Designing a minibinder for a bacterial nucleotidyl transferase domain

The surface covered by this minibinder runs from a target helix, studded with aromatic and charged side chains, across to a neighboring strand and loops. The target is a bacterial polymerase nucleotidyl transferase domain-containing protein, and the binder has 66 residues. All structures and binding outcomes here were computed, not measured.

Target sequence: MFMPDTLTILRELKQLLQTHFHDDIQDVVLFGSQAAGSARKDSDYDVLIILNKDNYDWKYREHICHLIYELEIEYDILIDMHIISTYELAHTLRGAQPIFINAIRQGIYA

Starting binder: SRELDQLARDMDVFALVAEGDDAQYLAHLRQKLDALMESAAAGMPARQVERERRRIRLPFRNLVNQ

Co-folded model of the target and the binder:
């Protein structure tokens, strides 16, 4: 049995999130070593979820984490999840952090 | 284990400064860690303990770094 390719997993994740959160999920972006093709065996999948939302609380984050857990178990992977809103990207110092800028510019989009 | 104890101490330090939604999420993550520590003491396999620890530690790290 072969693992689906990385883009297939990423698209499945976006689909799963959009089923539950609809248009709140703007983008799902893979970055880091898995996106660069330099990943070692058992490397985490660095994933940025871009929300079309001004604010969200920890329960919203935990619901996303729970759905991601379903995929983590299914494919026996670990996803290092990062969440940022379009408001934060446009208007806050957090949105200017290199991790987000680099993921957005260089990442693989679902 | 030593790694679970260290994570608990790191969470206790962050709890001194966390506020609002971050404090509520930290409390949630701490409850997960306490449950994991009980499961580990009850004989959960070490591989599973490490997997679950990383699932708690990564969100905690991201909370601290935002």
């Amino acid at each position: 049995m072969f693992m689906p390719d990385t883009l297939t997993i990423l698209r499945e994740l976006k689909q799963l999130l959009q089923t539950h959160f609809h248009d709140d999920i703007q983008d799902v972006v893979l970055f880091g070593s898995q996106a660069a093709g330099s990943a070692r065996k058992d490397s985490d999948y660095d994933v940025l979820i871009i929300l079309n939302k001004d604010n969200y609380d920890w329960k919203y984050r935990e619901h996303i984490c729970h759905l991601i857990y379903e995929l983590e178990i299914e494919y026996d992977i670990l996803i290092d999840m990062h969440i940022i809103s379009t408001y934060e990207l446009a208007h806050t110092l957090r949105g200017a952090q290199p991790i987000f800028i680099n993921a957005i510019r260089q990442g693989i989009y679902a | 284990s030593r790694e679970l104890d260290q994570l608990a101490r790191d969470m206790d330090v962050f709890a001194l400064v966390a506020e609002g939604d971050d404090a509520q999420y930290l409390a949630h993550l701490r409850q997960k860690l306490d449950a994991l520590m009980e499961s580990a003491a009850a004989g959960m396999p070490a591989r599973q303990v490490e997997r679950e620890r990383r699932r708690i530690r990564l969100p905690f790290r991201n909370l601290v770094n935002q």

In the starting model, the binder's second helix lay against target W58, R61 and E62. Its third helix reached target Y69 and E72, the loop residues D44 and L78, and the strand residues D80 and M81. Every substitution below was made in the binder, on the running best, which began as this starting design.

1. H28Y and E52D. In the binder's second helix, H28 packed against target W58 and E62 and hydrogen-bonded to E62; in the third, E52 hydrogen-bonded to target Y69. Versus the running best, the pair was predicted to bind worse. Y28 kept the histidine's contacts and binder Y25 gained a hydrogen bond to E62, but binder K32 lost its salt bridge there. D52 made no steady contact, perhaps being too short to reach Y69.

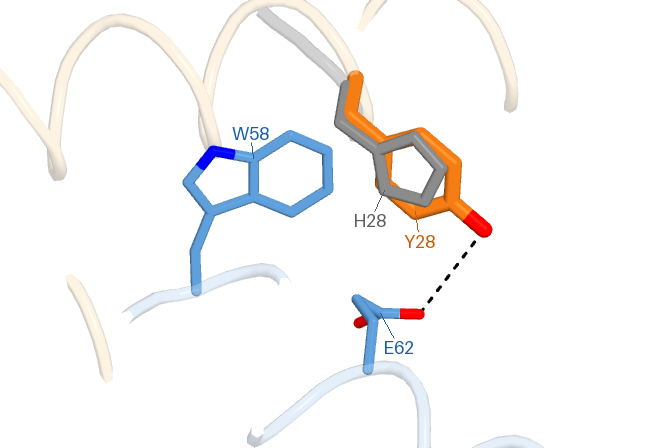
H28Y beside target W58 and E62, with the old side chain gray, the new one orange and the target's residues blue. These views use one predicted model apiece and draw its polar contacts as dashes; a bond that most other predictions lack is treated as absent in the text.

2. K32G, R47Y and N62L. Binder K32 formed a salt bridge with target E62, and R47 grazed target D76. N62, late in the third helix, hydrogen-bonded to target D80 and the backbone of M81. There was reason to expect much weaker binding from this variant. G32 and Y47 made no steady contact, and the binder shifted: L62 settled against target W58, R61, C65, M81 and I83, while binder D21 lost contacts with target D57 and W58. The new greasy packing apparently could not replace the lost polar interactions.

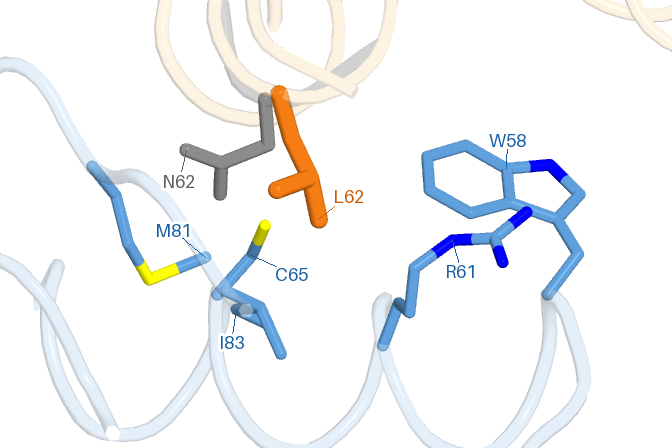
N62L with target W58, R61, C65, M81 and I83, the old binder laid onto the new pose.

3. H28Q and N62Y. Binder H28 lay against target W58 and E62, and N62 hydrogen-bonded to the target's strand. Predicted binding went sharply downward, and the variant could not be placed on the target with confidence. Glutamine lacks a ring to lay against W58, and tyrosine may be too bulky for the asparagine's site; either could be responsible.

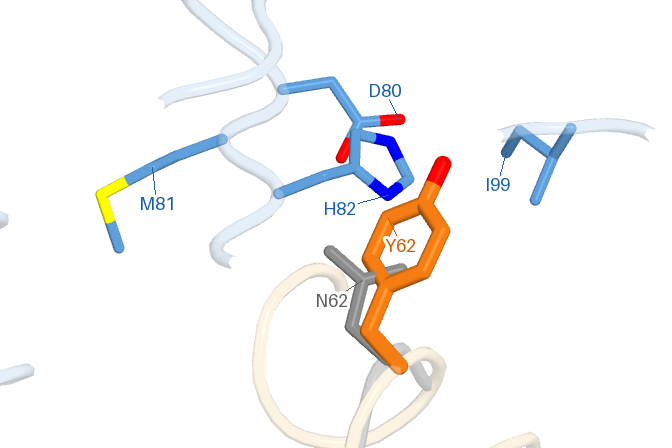
N62Y with target D80, M81, H82 and I99, the variant laid onto the earlier design's pose.

4. R61K. Binder R61, in the third helix, formed a salt bridge with target D80. The variant was predicted to bind about as well as the running best. Lysine made the same bridge, suggesting that either positive side chain serves here. The arginine stayed.

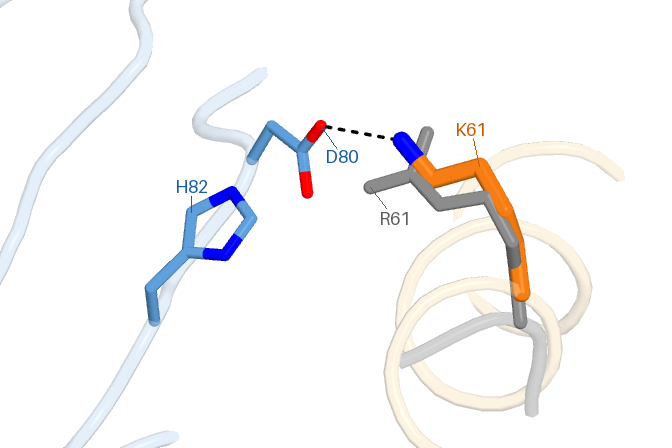
R61K near target D80 and H82.

5. H28Y, K32R and R51V. Binder H28 touched target W58 and E62, and K32 paired with E62. R51, in the third helix, bridged to target D76 and hydrogen-bonded to the backbone of E72 and I77. The models gave reason to expect stronger binding, and this variant became the running best. Y28 and R32 preserved their predecessors' contacts, while V51 had no steady partner. Binder Y25 gained packing and a hydrogen bond with target E62, and R54 a salt bridge with target E72, though binder E52, L58 and N62 each lost some contact. R51's polar network seemed dispensable, but no single substitution could take the credit.

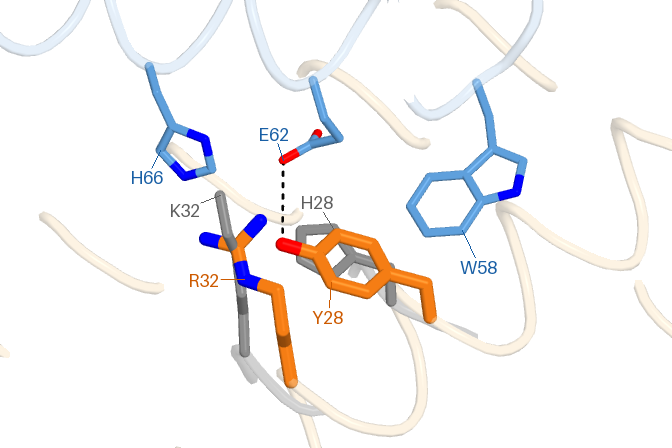
H28Y and K32R with target W58, E62 and H66.

6. Y28H. Binder Y28 packed against target W58 and E62 and hydrogen-bonded to E62. With this reversion, predicted binding moved downward. Histidine made the same contacts, but binder Y25 let go of target E62 and R54 of target E72, even as some other contacts returned. This lone change supported tyrosine at 28, possibly because its larger ring better organizes the packing nearby. Since variant 1 also carried Y28, it cast suspicion on E52D there.

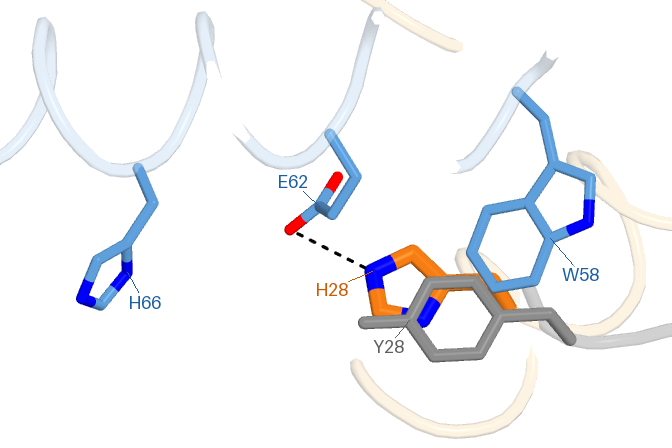
Y28H with target W58, E62 and H66.

7. Y25W. Binder Y25, in the second helix, rested on target W58, R61 and E62 and hydrogen-bonded to E62. Against the running best, the variant was predicted to bind better, and it was carried forward. Tryptophan kept that packing and also reached target M81, while binder R55 gained contacts with target E72, I77 and L78. Target E62 lost its polar links to binder positions 25, 28 and 32, and binder R54 its bridge to E72. Burying a broader ring probably mattered more than those bonds.

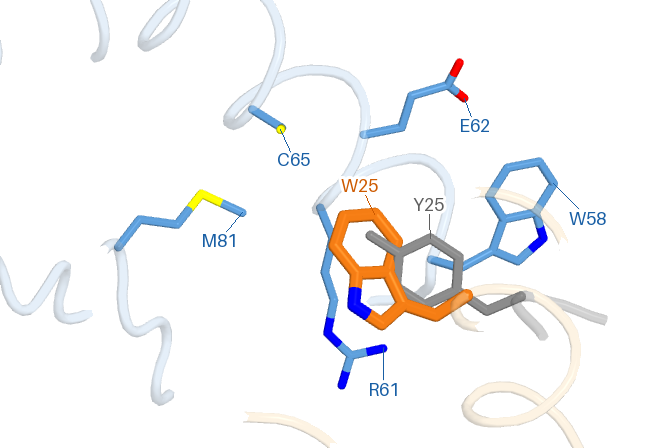
Y25W among target W58, R61, E62, C65 and M81.

8. L58V. Binder L58, in the third helix, packed against target L78 and D80. Binding was expected to be much weaker after this substitution. Valine still touched D80 but no longer L78. Being shorter, it likely left a gap in a hydrophobic contact, and its branching close to the backbone also suits a helix less well.

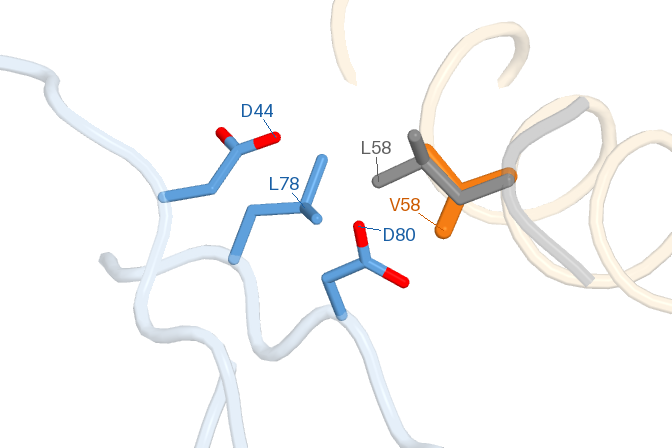
L58V near target D44, L78 and D80.

9. D21W, R32F and N62H. Binder D21 packed against target D57 and W58, hydrogen-bonded to the W58 backbone and paired with target R61. R32 only brushed target C65, while N62 bonded to target D80 and M81. The predicted direction was steeply downward, with no reliable bound arrangement. Rings replaced small polar side chains in both helices, plausibly disrupting the hydrogen bonds of each at once.

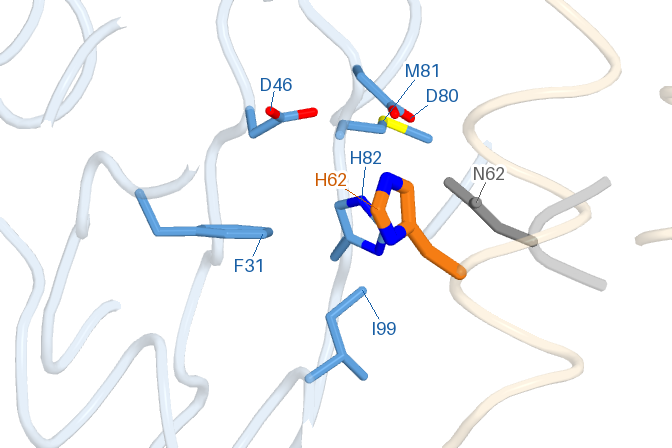
N62H with target F31, D46, D80, M81, H82 and I99, the variant laid onto the earlier design's pose.

10. Q24M and N62I. Binder Q24, in the second helix, leaned on target W58, and N62 hydrogen-bonded to target D80 and M81. Compared with the running best, the pair was predicted to bind far worse, and its position on the target was uncertain. Isoleucine's side chain cannot make the asparagine's hydrogen bonds, a likely cost, although Q24M may have contributed.

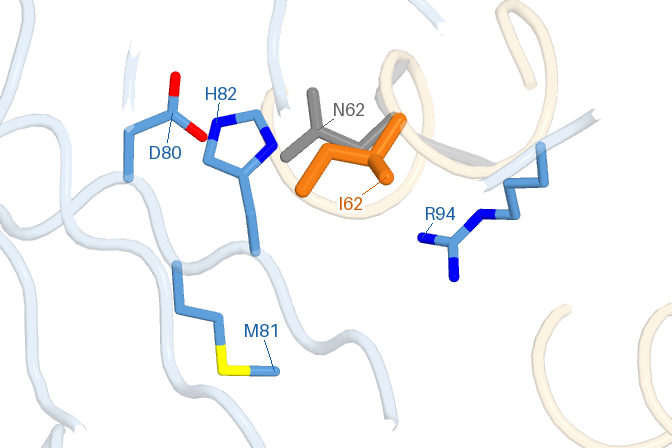
N62I with target D80, M81, H82 and R94, the variant laid onto the earlier design's pose.

11. D22M, Q24L and R55K. Binder D22 made glancing contact with target R61, and Q24 touched target W58. R55, in the third helix, packed against target Y69, E72 and L78, with a salt bridge to E72 and a hydrogen bond to the I77 backbone. There was reason to expect much weaker binding, and no trustworthy complex emerged. Lysine keeps the charge but lacks arginine's flat, multi-pronged tip, which may matter at so busy a site. The other substitutions were suspects too.

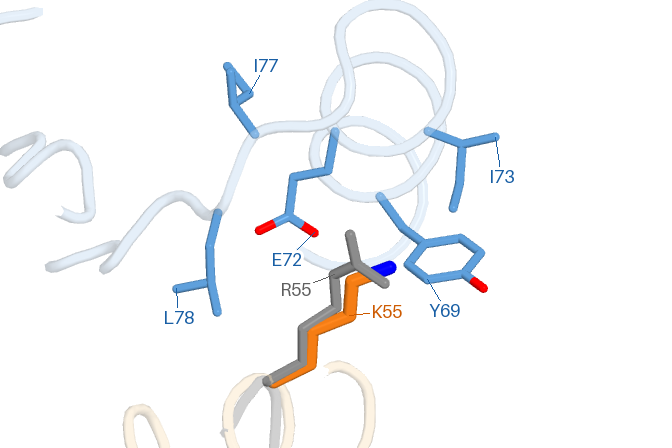
R55K with target Y69, E72, I73, I77 and L78, the variant laid onto the earlier design's pose.

12. R54Y and L58M. Binder R54 formed a salt bridge with target D44 and packed against L78; a helical turn away, L58 touched target L78 and D80. Predicted binding went down. Y54 kept the packing but had only a neutral hydrogen bond to D44, and M58 traded L78 for target I79. As with valine at 58, losing contact with L78 may have hurt, and so may losing the charge at 54.

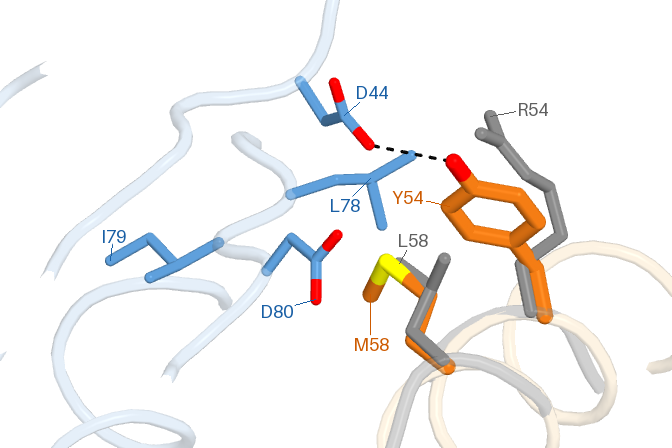
L58M and R54Y with target D44, L78, I79 and D80.

13. R47Q and P59L. Neither of these residues in the binder's third helix had a steady contact with the target. Versus the running best, the pair was predicted to bind better, and both substitutions were kept. Q47 still had no partner, but L59 packed against target C65 and M81, and binder E52 added packing with target Y69. Leucine is the likelier contributor, since it covers a hydrophobic patch and replaces a proline, which tends to kink helices. It was not tested alone, however.

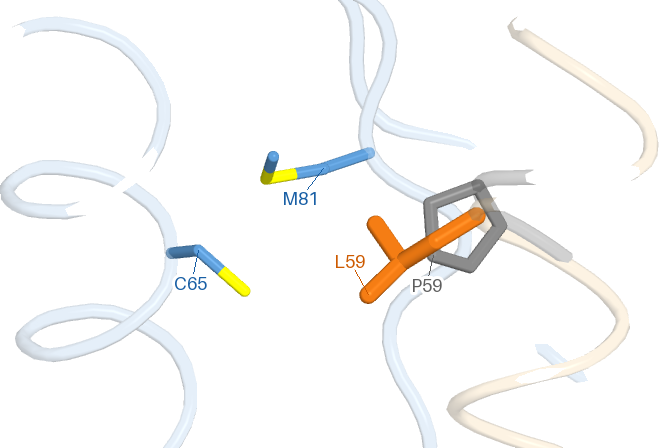
P59L beside target C65 and M81.

14. D21Y, Q24R and E52G. Binder D21 engaged target D57, W58 and R61, Q24 lay on W58, and E52 both packed and hydrogen-bonded with target Y69. Much weaker binding was expected, and the modelling found no convincing placement. Losing a negative charge and adding a positive one near target R61 could be unfavorable, while glycine leaves Y69 without its partner and may loosen the helix.

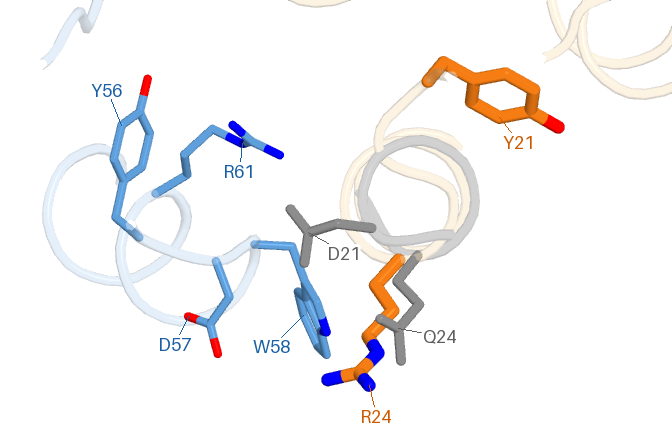
D21Y and Q24R with target Y56, D57, W58 and R61, the variant laid onto the earlier design's pose.

15. E52L, L59Y and Q66R. Binder E52 contacted target Y69, L59 sat against target C65 and M81, and Q66, in the terminal loop, touched target R94. The prediction for binding pointed sharply downward. All kept their packing partners, but L52 lost the hydrogen bond, and R66 brought positive charge close to target R61 and R94. Binder W25 also lost M81, and R55 switched its backbone hydrogen bond from target I77 to C65. Charge repulsion and crowding by Y59 are both plausible causes.

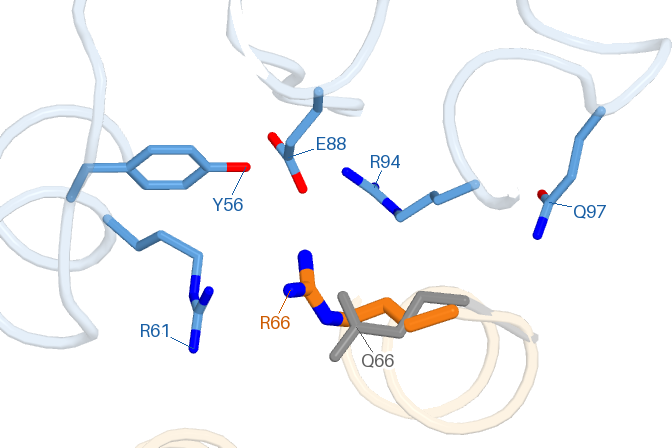
Q66R with target Y56, R61, E88, R94 and Q97.

16. Q24I, N62T and N65Q. Binder Q24 packed against target W58, N62 bonded to target D80 and M81, and N65, in the third helix, just grazed target Q97. Relative to the running best, this variant was predicted to bind far worse, with no dependable docking position. Threonine is polar but may be too short to stand in for asparagine. Like every other replacement at 62, it came with other changes, so its share of the loss was unclear.

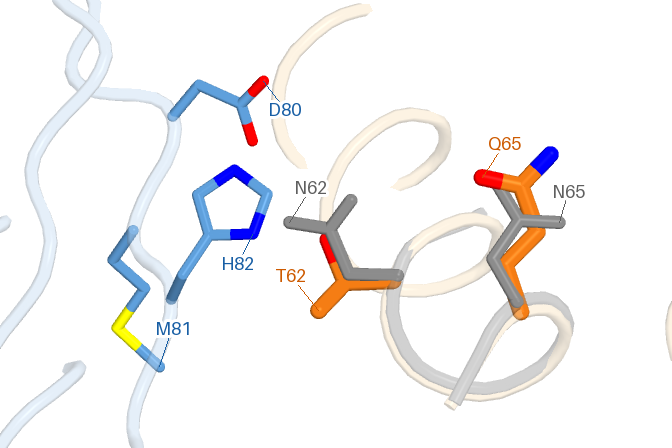
N65Q and N62T with target D80, M81 and H82, the variant laid onto the earlier design's pose.

17. D22S, E52M and L59F. Binder D22 formed a salt bridge with target R61, E52 hydrogen-bonded to target Y69, and L59 covered target C65 and M81. The models gave reason to expect much weaker binding. M52 kept only packing against Y69, and neither S22 nor F59 held a steady contact. The binder moved, bringing its Q47 and Q48 to target I73 and pulling D21 from target D57 and W58. As in variant 15, an aromatic ring at 59 may have fitted less well than leucine.

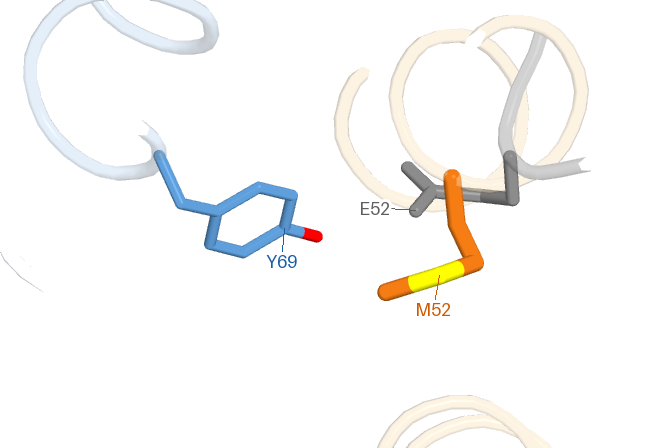
E52M beside target Y69.

18. Q24L, Y28E and E52D. Binder Q24 and Y28 both packed against target W58, Y28 also touched E62, and E52 engaged target Y69. Predicted binding fell steeply, and the complex could not be modelled with confidence. Glutamate at 28 removes the ring and would put a negative charge beside target E62, while aspartate at 52 had already failed to hold Y69 in variant 1. Either might explain the drop, as might Q24L.

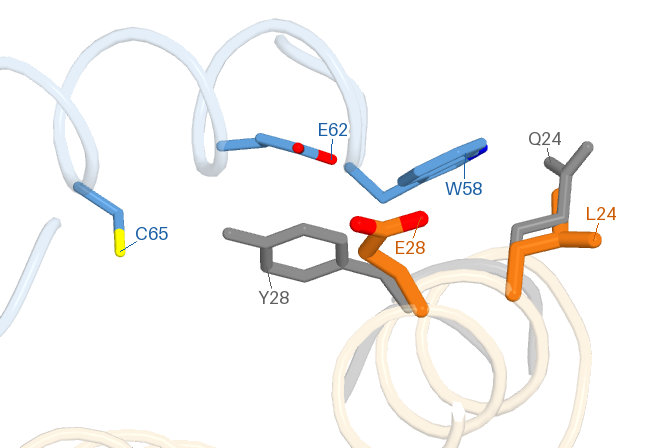
Y28E and Q24L with target W58, E62 and C65, the variant laid onto the earlier design's pose.

The best design overall was variant 13, carrying Y25W, H28Y, K32R, R47Q, R51V and P59L. It was predicted to bind far better than the start, with a confidently modelled interface.

Final binder: SRELDQLARDMDVFALVAEGDDAQWLAYLRQRLDALMESAAAGMPAQQVEVERRRIRLLFRNLVNQ

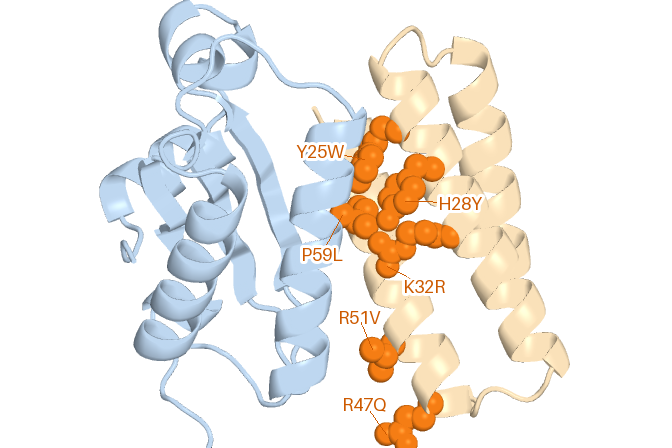
The whole final complex, with the target pale blue, the binder pale orange and the side chains that differ from the start as orange spheres.

For this target, the predictions favor large aromatic side chains on the binder's second helix: tryptophan at 25, spanning target W58 through M81, and tyrosine at 28, against W58 and E62. On the third helix they favor leucine at 58, against target L78, and probably leucine at 59, over C65 and M81. Single substitutions support the choices at 25, 28 and 58.

Around that core, the favored binder keeps D21 and D22 opposite target R61, Q24 on W58, E52 at Y69, R54 at D44, R55 at E72 and N62 hydrogen-bonded to the strand. These preferences are less certain, because the positions only changed in combination. Binder position 61 accepts arginine or lysine opposite target D80, while 32, 47 and 51 made no steady contact in the final model.

The predictions argue most directly against shrinking binder L58 to valine or returning Y28 to histidine. More tentatively, they disfavor replacing N62 or Q24, shortening E52, putting aromatic rings at 21 or 59, and placing like charges near target E62, R61 or R94.